The target is a (2Fe-2S)-binding protein from unclassified Synechococcales.

Target sequence: MPTIKFVNEDKQVVAADGANLRFKALENGVDIYKLMGKLTNCGGYGQCATCLVEVTEGLENLSPKTAFEERKLKRKPENYRLACQALVNGPVSIKTKPGG

Starting nanobody, numbered sequentially along the chain: QVQLQESGGGLVQAGGSLRLSCAAAGRTSSIAEDGWFRQAPGKEREFVGTMIVFTGNTYYADSVKGRFIISRDNAKNTVYLQMNSLKPEDTAVYYCAADVYDYESGGSYIYWGQGTQVTVSS

In silico complex, binder last:
């Protein structure tokens, strides 16, 4: 079963293959807000950072980026994902960004 | 699969208080996050505040910090927005939203209420 490491929170959790990254975070007390950022399209206001995370290890172990992620993250480094759209299929280390 | 209904809006004088309610019906055990938004005439809908259901942690827009408080009654599946020290610029239609996890797809859906009018007179 994949392990998810939440770097900023110093937490490590076990998830089933295909688990939703954001919901595993929420179930384990790692706040990843979605409603704040989804309704703001503001570059750099902090409120734009919806379920954004940085994948520090195991990027290849997440499901492929969705079309929505490709549009929203096109100015971000390749290892940035939206946690609400990433499924976990192997070991991964996650750094919450921003508001996280 | 989730229906949201706001209530508690009305007319209030500046400096007053008002509490809005958002009752959720349906498959409410899957609600992960509750949010409050508002829209003044001729303006885009703006974020007011949000709460993670599991932790109870909240986040607010700067314009309402210290004046508005989100709370939740988990037994009633109802989220509240306590609005204190109201100003005329708080006049808007207030909407609640819920982010609902779908166990079958592993994704989520955002459901919206119909809105409730809050009018703050000077």
């Amino acid at each position: 079963m994949p392990t998810i490491k939440f770097v900023n929170e110093d937490k490590q959790v076990v998830a089933a293959d295909g688990a939703n990254l954001r919901f595993k975070a929420l179930e384990n007390g790692v706040d990843i807000y979605k409603l704040m950022g989804k309704l703001t399209n503001c570059g750099g206001y902090g409120q734009c950072a919806t379920c954004l995370v940085e994948v520090t290890e195991g990027l290849e172990n997440l499901s492929p980026k969705t079309a929505f992620e490709e549009r929203k993250l096109k100015r971000k480094p390749e290892n940035y994902r939206l946690a609400c759209q990433a499924l976990v299929n192997g070991p991964v280390s996650i750094k919450t960004k921003p508001g996280g | 699969q989730v229906q949201l209904q706001e209530s508690g809006g009305g007319l209030v004088q500046a400096g007053g208080s008002l509490r809005l309610s958002c009752a959720a019906a349906g498959r409410t055990s899957s609600i992960a996050e509750d949010g409050w938004f508002r829209q003044a005439p001729g303006k885009e809908r703006e974020f007011v505040g949000t709460m993670i259901v599991f932790t109870g942690n909240t986040y607010y827009a700067d314009s309402v910090k210290g004046r508005f408080i989100i709370s939740r009654d988990n037994a009633k599946n109802t989220v509240y927005l306590q609005m204190n020290s109201l100003k005329p610029e708080d006049t808007a239609v207030y909407y609640c939203a819920a982010d609902v996890y779908d166990y079958e797809s592993g994704g989520s859906y955002i459901y919206w209420g119909q809105g409730t009018q809050v009018t703050v007179s000077s």

All structures and binding outcomes here come from computational prediction, and none has been measured experimentally.

What does S30G+A32K+T55N, in CDR1 and CDR2, do to the starting nanobody?

Prediction: The mutant ranks far worse, and the starting design remains the parent, the best so far. T55 lay against target G29 and hydrogen-bonded to target D31, while S30 and A32 contributed little contact. The mutant has no reliable pose, so the cause cannot be traced.

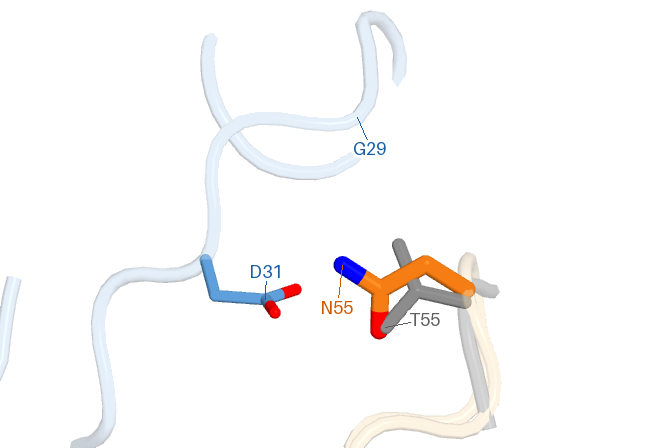
T55N overlaid on the parent's pose near target G29 and D31, with the old side chain gray, the new one orange and target residues blue. In every panel, a dashed line is a polar contact in that particular model; a bond that most other predictions lack is treated as absent in the text.

How does the CDR3 mutation G106K fare?

Prediction: It is a better predicted binder and becomes the parent. The backbone hydrogen bond to target N20 survives, and lysine's long side chain reaches target L87. Elsewhere, binder F54 trades target G29 for F23, and binder Y59 picks up target K38, so the benefit may be partly indirect.

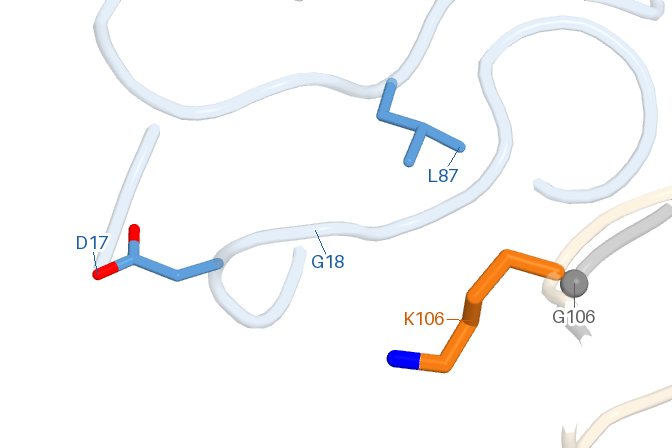
G106K with target D17, G18 and L87.

What happens with I52F+K106G+G107E, across CDR2 and CDR3?

Prediction: The modelled interface deteriorates, and the parent stays. F52 adds target I32 to its neighbours L26, D31 and Y33, but G106 gives up target L87 and E107 finds no lasting partner. Binder E33 also loses contacts along target Y33 to L35. Undoing the helpful lysine may explain part of the decline.

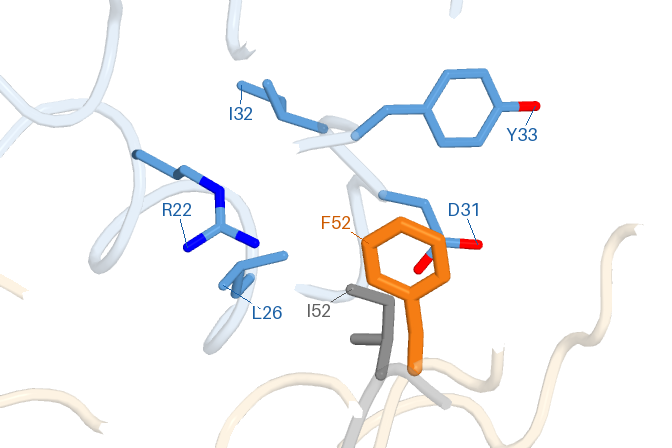
I52F among target R22, L26, D31, I32 and Y33.

How does F54M+N57G+Y103I compare with the parent?

Prediction: It ranks worse and is dropped. M54 in CDR2 keeps target L26 and E27, but both it and I103 in CDR3 lose target F23. G57 has no side chain to hydrogen-bond to target D31. Either the lost aromatic packing or the lost bond could be responsible.

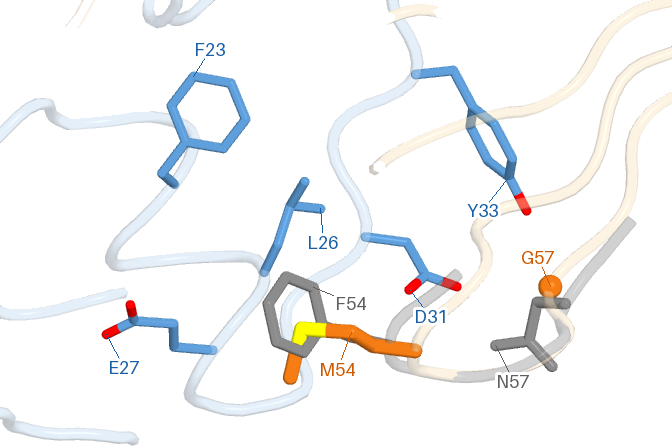
F54M and N57G with target F23, L26, E27, D31 and Y33.

What is the effect of I52L+S108K?

Prediction: This mutant is predicted to bind far worse and is discarded. No dependable pose emerges. S108 in CDR3 hydrogen-bonded to target K34, so a lysine there plausibly meets repulsion from K34 and nearby R22, although the pair does not isolate that effect.

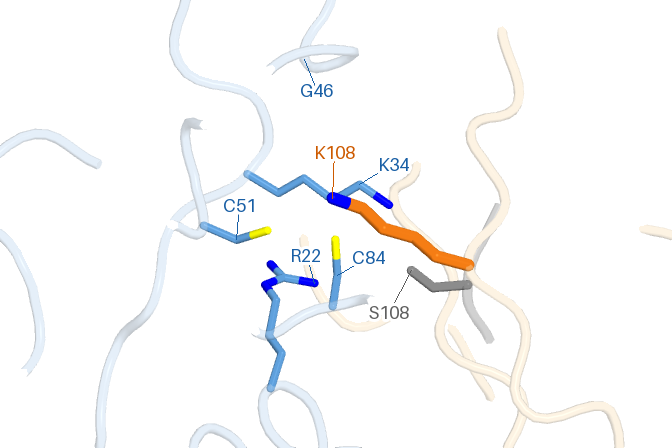
S108K overlaid on the parent's pose, with target R22, K34, G46, C51 and C84.

What follows from T55S+Y101F+S108E?

Prediction: The modelled interface improves, and all three mutations enter the parent. Where serine offered a hydrogen bond, E108 forms salt bridges with target R22 and K34 and rests against target C84. S55 still bonds to target D31, and F101 still covers target N20 and F23, though binder Y59 lets go of target K38. The new charge pairing is the likeliest contributor, but was not tested alone.

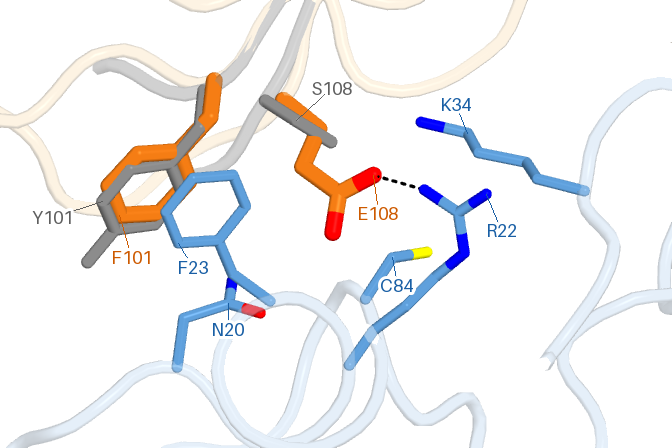
S108E and Y101F with target N20, R22, F23, K34 and C84.

Where does Y59F+D99N rank?

Prediction: It ranks far worse, leaving the parent unchanged. The model cannot place the mutant with confidence. Y59 in CDR2 lay against target Y33 and M36, and D99 in CDR3 formed salt bridges with target R22 and K34. Neutralizing that acid seems more disruptive than removing a tyrosine hydroxyl.

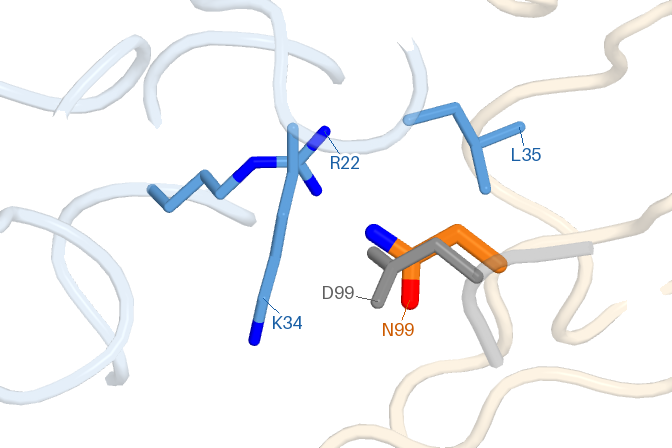
D99N with target R22, K34 and L35.

What does K106H+E108N do in CDR3?

Prediction: The result is a poorer predicted binder, which is not kept. H106 touches target L87 but loses the backbone hydrogen bond to target N20. N108 hydrogen-bonds to the backbone of target C84, yet cannot form the salt bridges to R22 and K34. The new contacts apparently do not repay those losses.

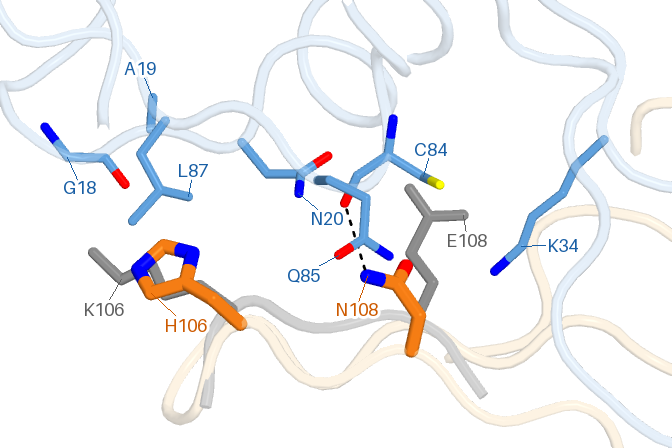
E108N and K106H near target N20, K34, C84 and L87.

How does S55D in CDR2 affect the design?

Prediction: It is predicted to bind worse, so serine stays. A hydroxyl that hydrogen-bonded to target D31 gives way to a negative charge beside it, and binder I52 also loses contact with D31. Repulsion between the acids is the natural inference.

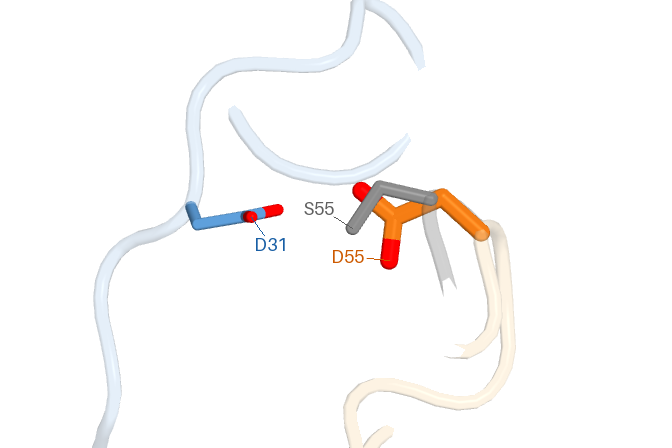
S55D beside target D31.

What comes of D99E+E108A?

Prediction: The modelled interface deteriorates sharply, and the parent stands. E99 still pairs with target R22 and K34 but no longer touches L35, while A108 loses its salt bridges and its contact with target C84. The site may need both acids, the shorter side chain at 99, or both.

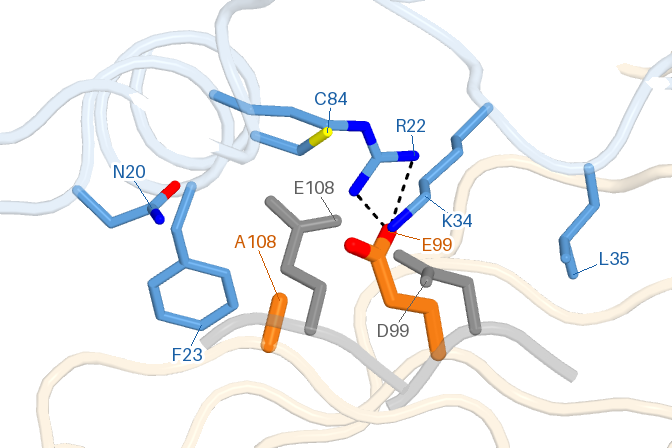
D99E and E108A with target R22, K34, L35 and C84.

How does A32L+I52L, in CDR1 and CDR2, perform?

Prediction: This mutant ranks better and is the new parent. L32 extends alanine's contact with target F23 to L26. L52 retains target L26, D31 and Y33 and adds I32. Together the leucines probably fill this largely hydrophobic patch more fully. The result also points to S108K as the main problem in I52L+S108K.

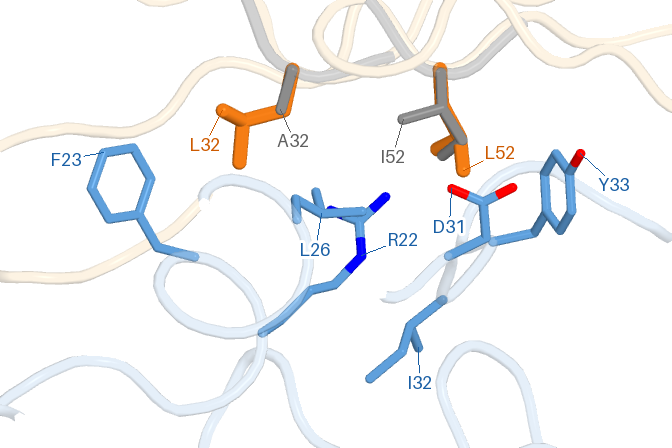
I52L and A32L with target F23, L26, D31, I32 and Y33.

What is the outcome of F54L+T58F+Y103F?

Prediction: It is a poorer predicted binder and is set aside. L54 holds only target L26, giving up F23 and E27. F58 preserves the backbone hydrogen bond to target Y33, and F103 still meets target F23. The visible loss is at 54, suggesting that its ring spans the target helix better than leucine does.

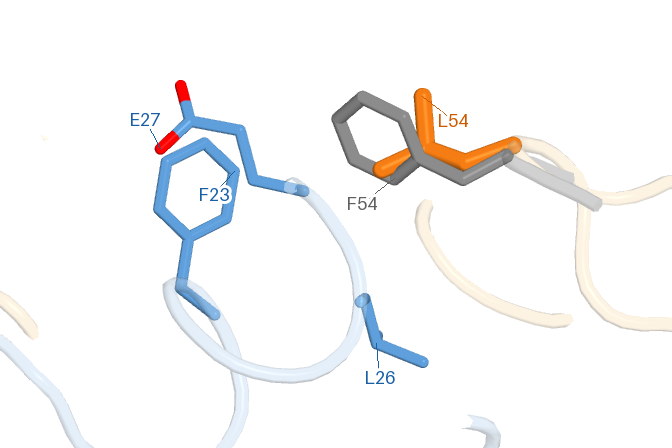
F54L with target F23, L26 and E27.

What does L52G+F54K do in CDR2?

Prediction: Predicted binding is far worse, and neither mutation is kept. G52 only grazes target D31 and Y33, while K54 touches target E27 without a salt bridge and abandons F23 and L26. The backbone hydrogen bond to target Y33 also shifts from binder T58 to N57. Stripping hydrophobic cover from target L26 probably accounts for much of the fall.

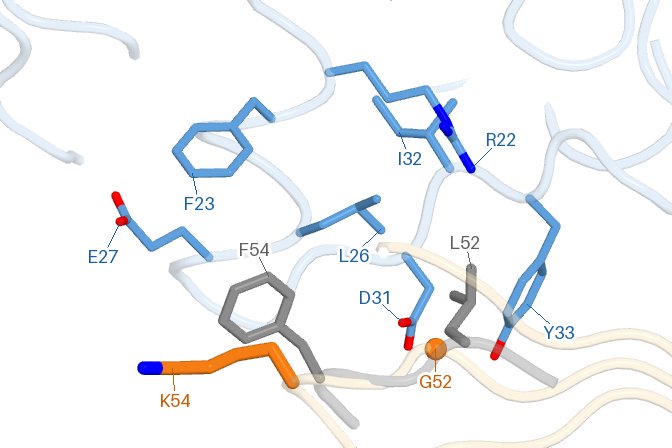
L52G and F54K with target F23, L26, E27, D31, I32 and Y33.

How does L32W+D99Y+F101M compare?

Prediction: It ranks far worse and goes no further. Without a trustworthy pose, only the parent offers clues. Tyrosine removes the charge that paired with target R22 and K34, tryptophan may crowd target F23 and L26, and methionine replaces a ring lying on target N20 and F23. Any of these could matter.

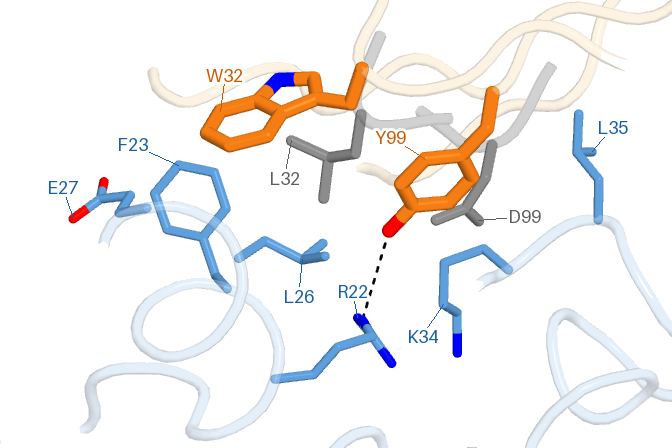
D99Y and L32W with target R22, F23, L26, K34 and L35.

What happens with L52Y+F101Y+E108A?

Prediction: The modelled interface deteriorates, so the parent is retained. Both tyrosines keep their predecessors' partners, but A108 has only a backbone hydrogen bond to target K34 in place of the salt bridges. Binder E33 also loses contacts with target Y33 and K34, as in the I52F mutant. A ring at 52 may displace it, adding to the cost of the missing acid.

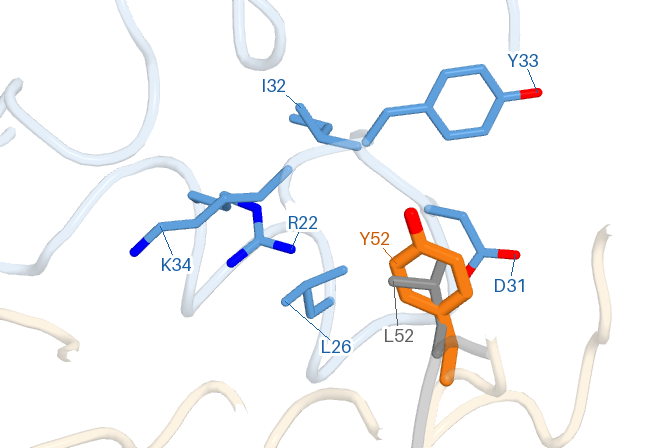
L52Y among target R22, L26, D31, I32, Y33 and K34.

What is the effect of T50I in CDR2?

Prediction: The mutant is predicted to bind worse, and threonine stays. Isoleucine reaches beyond target Y33 to L35 and M36. However, framework F47 loses target L35 and G37, and binder T58 loses its backbone hydrogen bond to target Y33. The larger side chain seems to gain contact at its neighbours' expense.

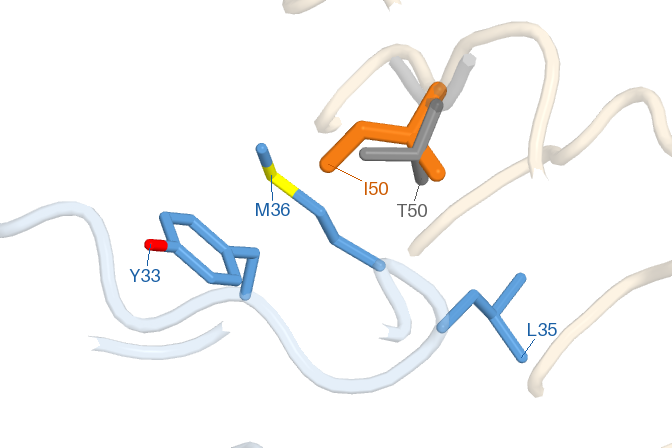
T50I with target Y33, L35 and M36.

How does Y59F fare on its own?

Prediction: It ranks about the same, and the parent keeps tyrosine. The ring still sits against target Y33 and M36, although binder D99 slips away from target L35. The hydroxyl appears dispensable, which implicates D99N in the result for Y59F+D99N, though that mutant had an earlier parent.

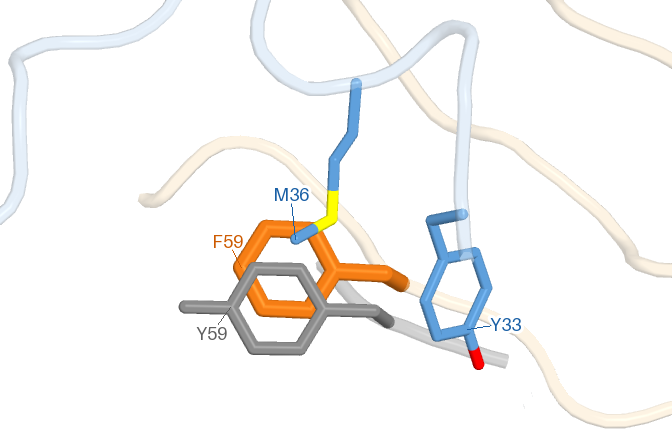
Y59F with target Y33 and M36.

Where does L52V+F101E+Y103F rank?

Prediction: This is a much poorer predicted binder, and it is dropped. The shorter V52 no longer reaches target I32. E101 leaves target F23 and only brushes N20, while F103 keeps its contact with F23. Replacing a ring with a charge beside a hydrophobic surface is a plausible cause, perhaps compounded by valine.

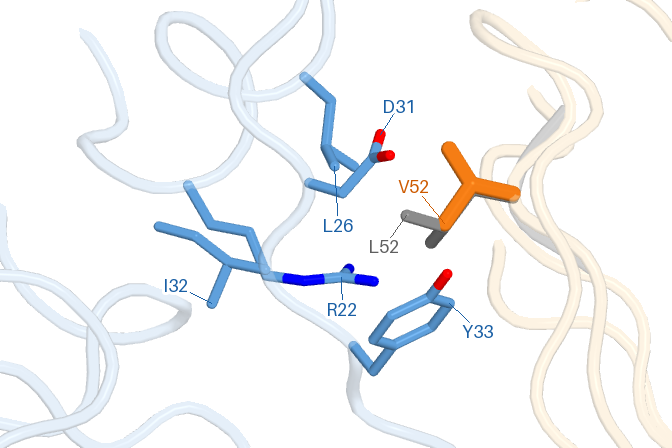
L52V among target R22, L26, D31, I32 and Y33.

What does S55Y+Y59M do in CDR2?

Prediction: Predicted binding is essentially unchanged, and the parent stays. Y55 gives up the hydrogen bond to target D31, instead bonding to the backbone of target E27 and lying against E27 and G29. M59 covers target Y33 and M36 as tyrosine did. Both positions seem to allow alternatives.

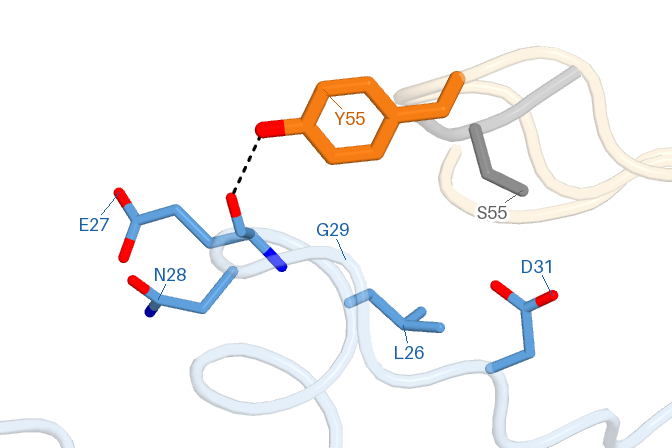
S55Y with target L26, E27, N28, G29 and D31.

The best design overall carries A32L+I52L+T55S+Y101F+G106K+S108E. It ranks far better than the start, and its interface is predicted with confidence.

Final sequence: QVQLQESGGGLVQAGGSLRLSCAAAGRTSSILEDGWFRQAPGKEREFVGTMLVFSGNTYYADSVKGRFIISRDNAKNTVYLQMNSLKPEDTAVYYCAADVFDYESKGEYIYWGQGTQVTVSS

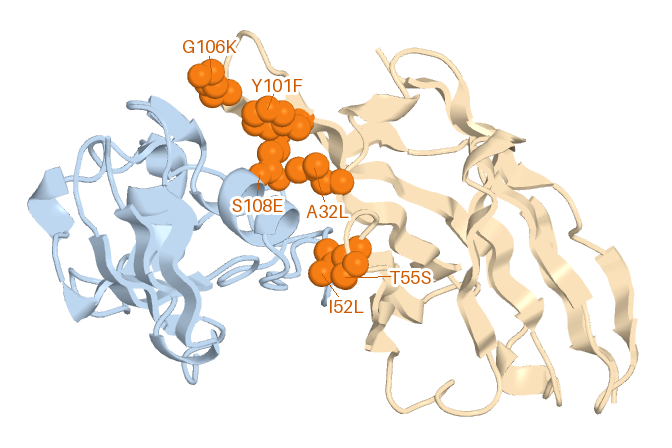
The final complex, with the target pale blue, the binder pale orange and side chains that differ from the start shown as orange spheres.

The predictions favor a binder that meets target R22 and K34 with acids. Binder D99 and E108 pair with both, and E33 pairs with R22 while hydrogen-bonding to the target backbone. Every mutant that replaced D99 or E108 ranked lower, though each carried other mutations too.

They also favor hydrophobic cover over target F23, L26, I32 and Y33, with leucines at binder positions 32 and 52 and aromatic rings at 54, 101 and 103. Binder S55 and N57 supply neutral hydrogen bonds to target D31, and lysine is preferred to glycine at 106. Position 59 accepts tyrosine, phenylalanine or methionine against target Y33 and M36. Framework F37, F47 and W112, none of them varied, cover the target's L35 to L39 loop.

The changes to avoid, on these predictions, are an acid at 55 beside target D31, isoleucine in place of T50 and, less certainly, a positive charge at 108, a ring or a small side chain at 52, or charged replacements for the rings at 54 and 101.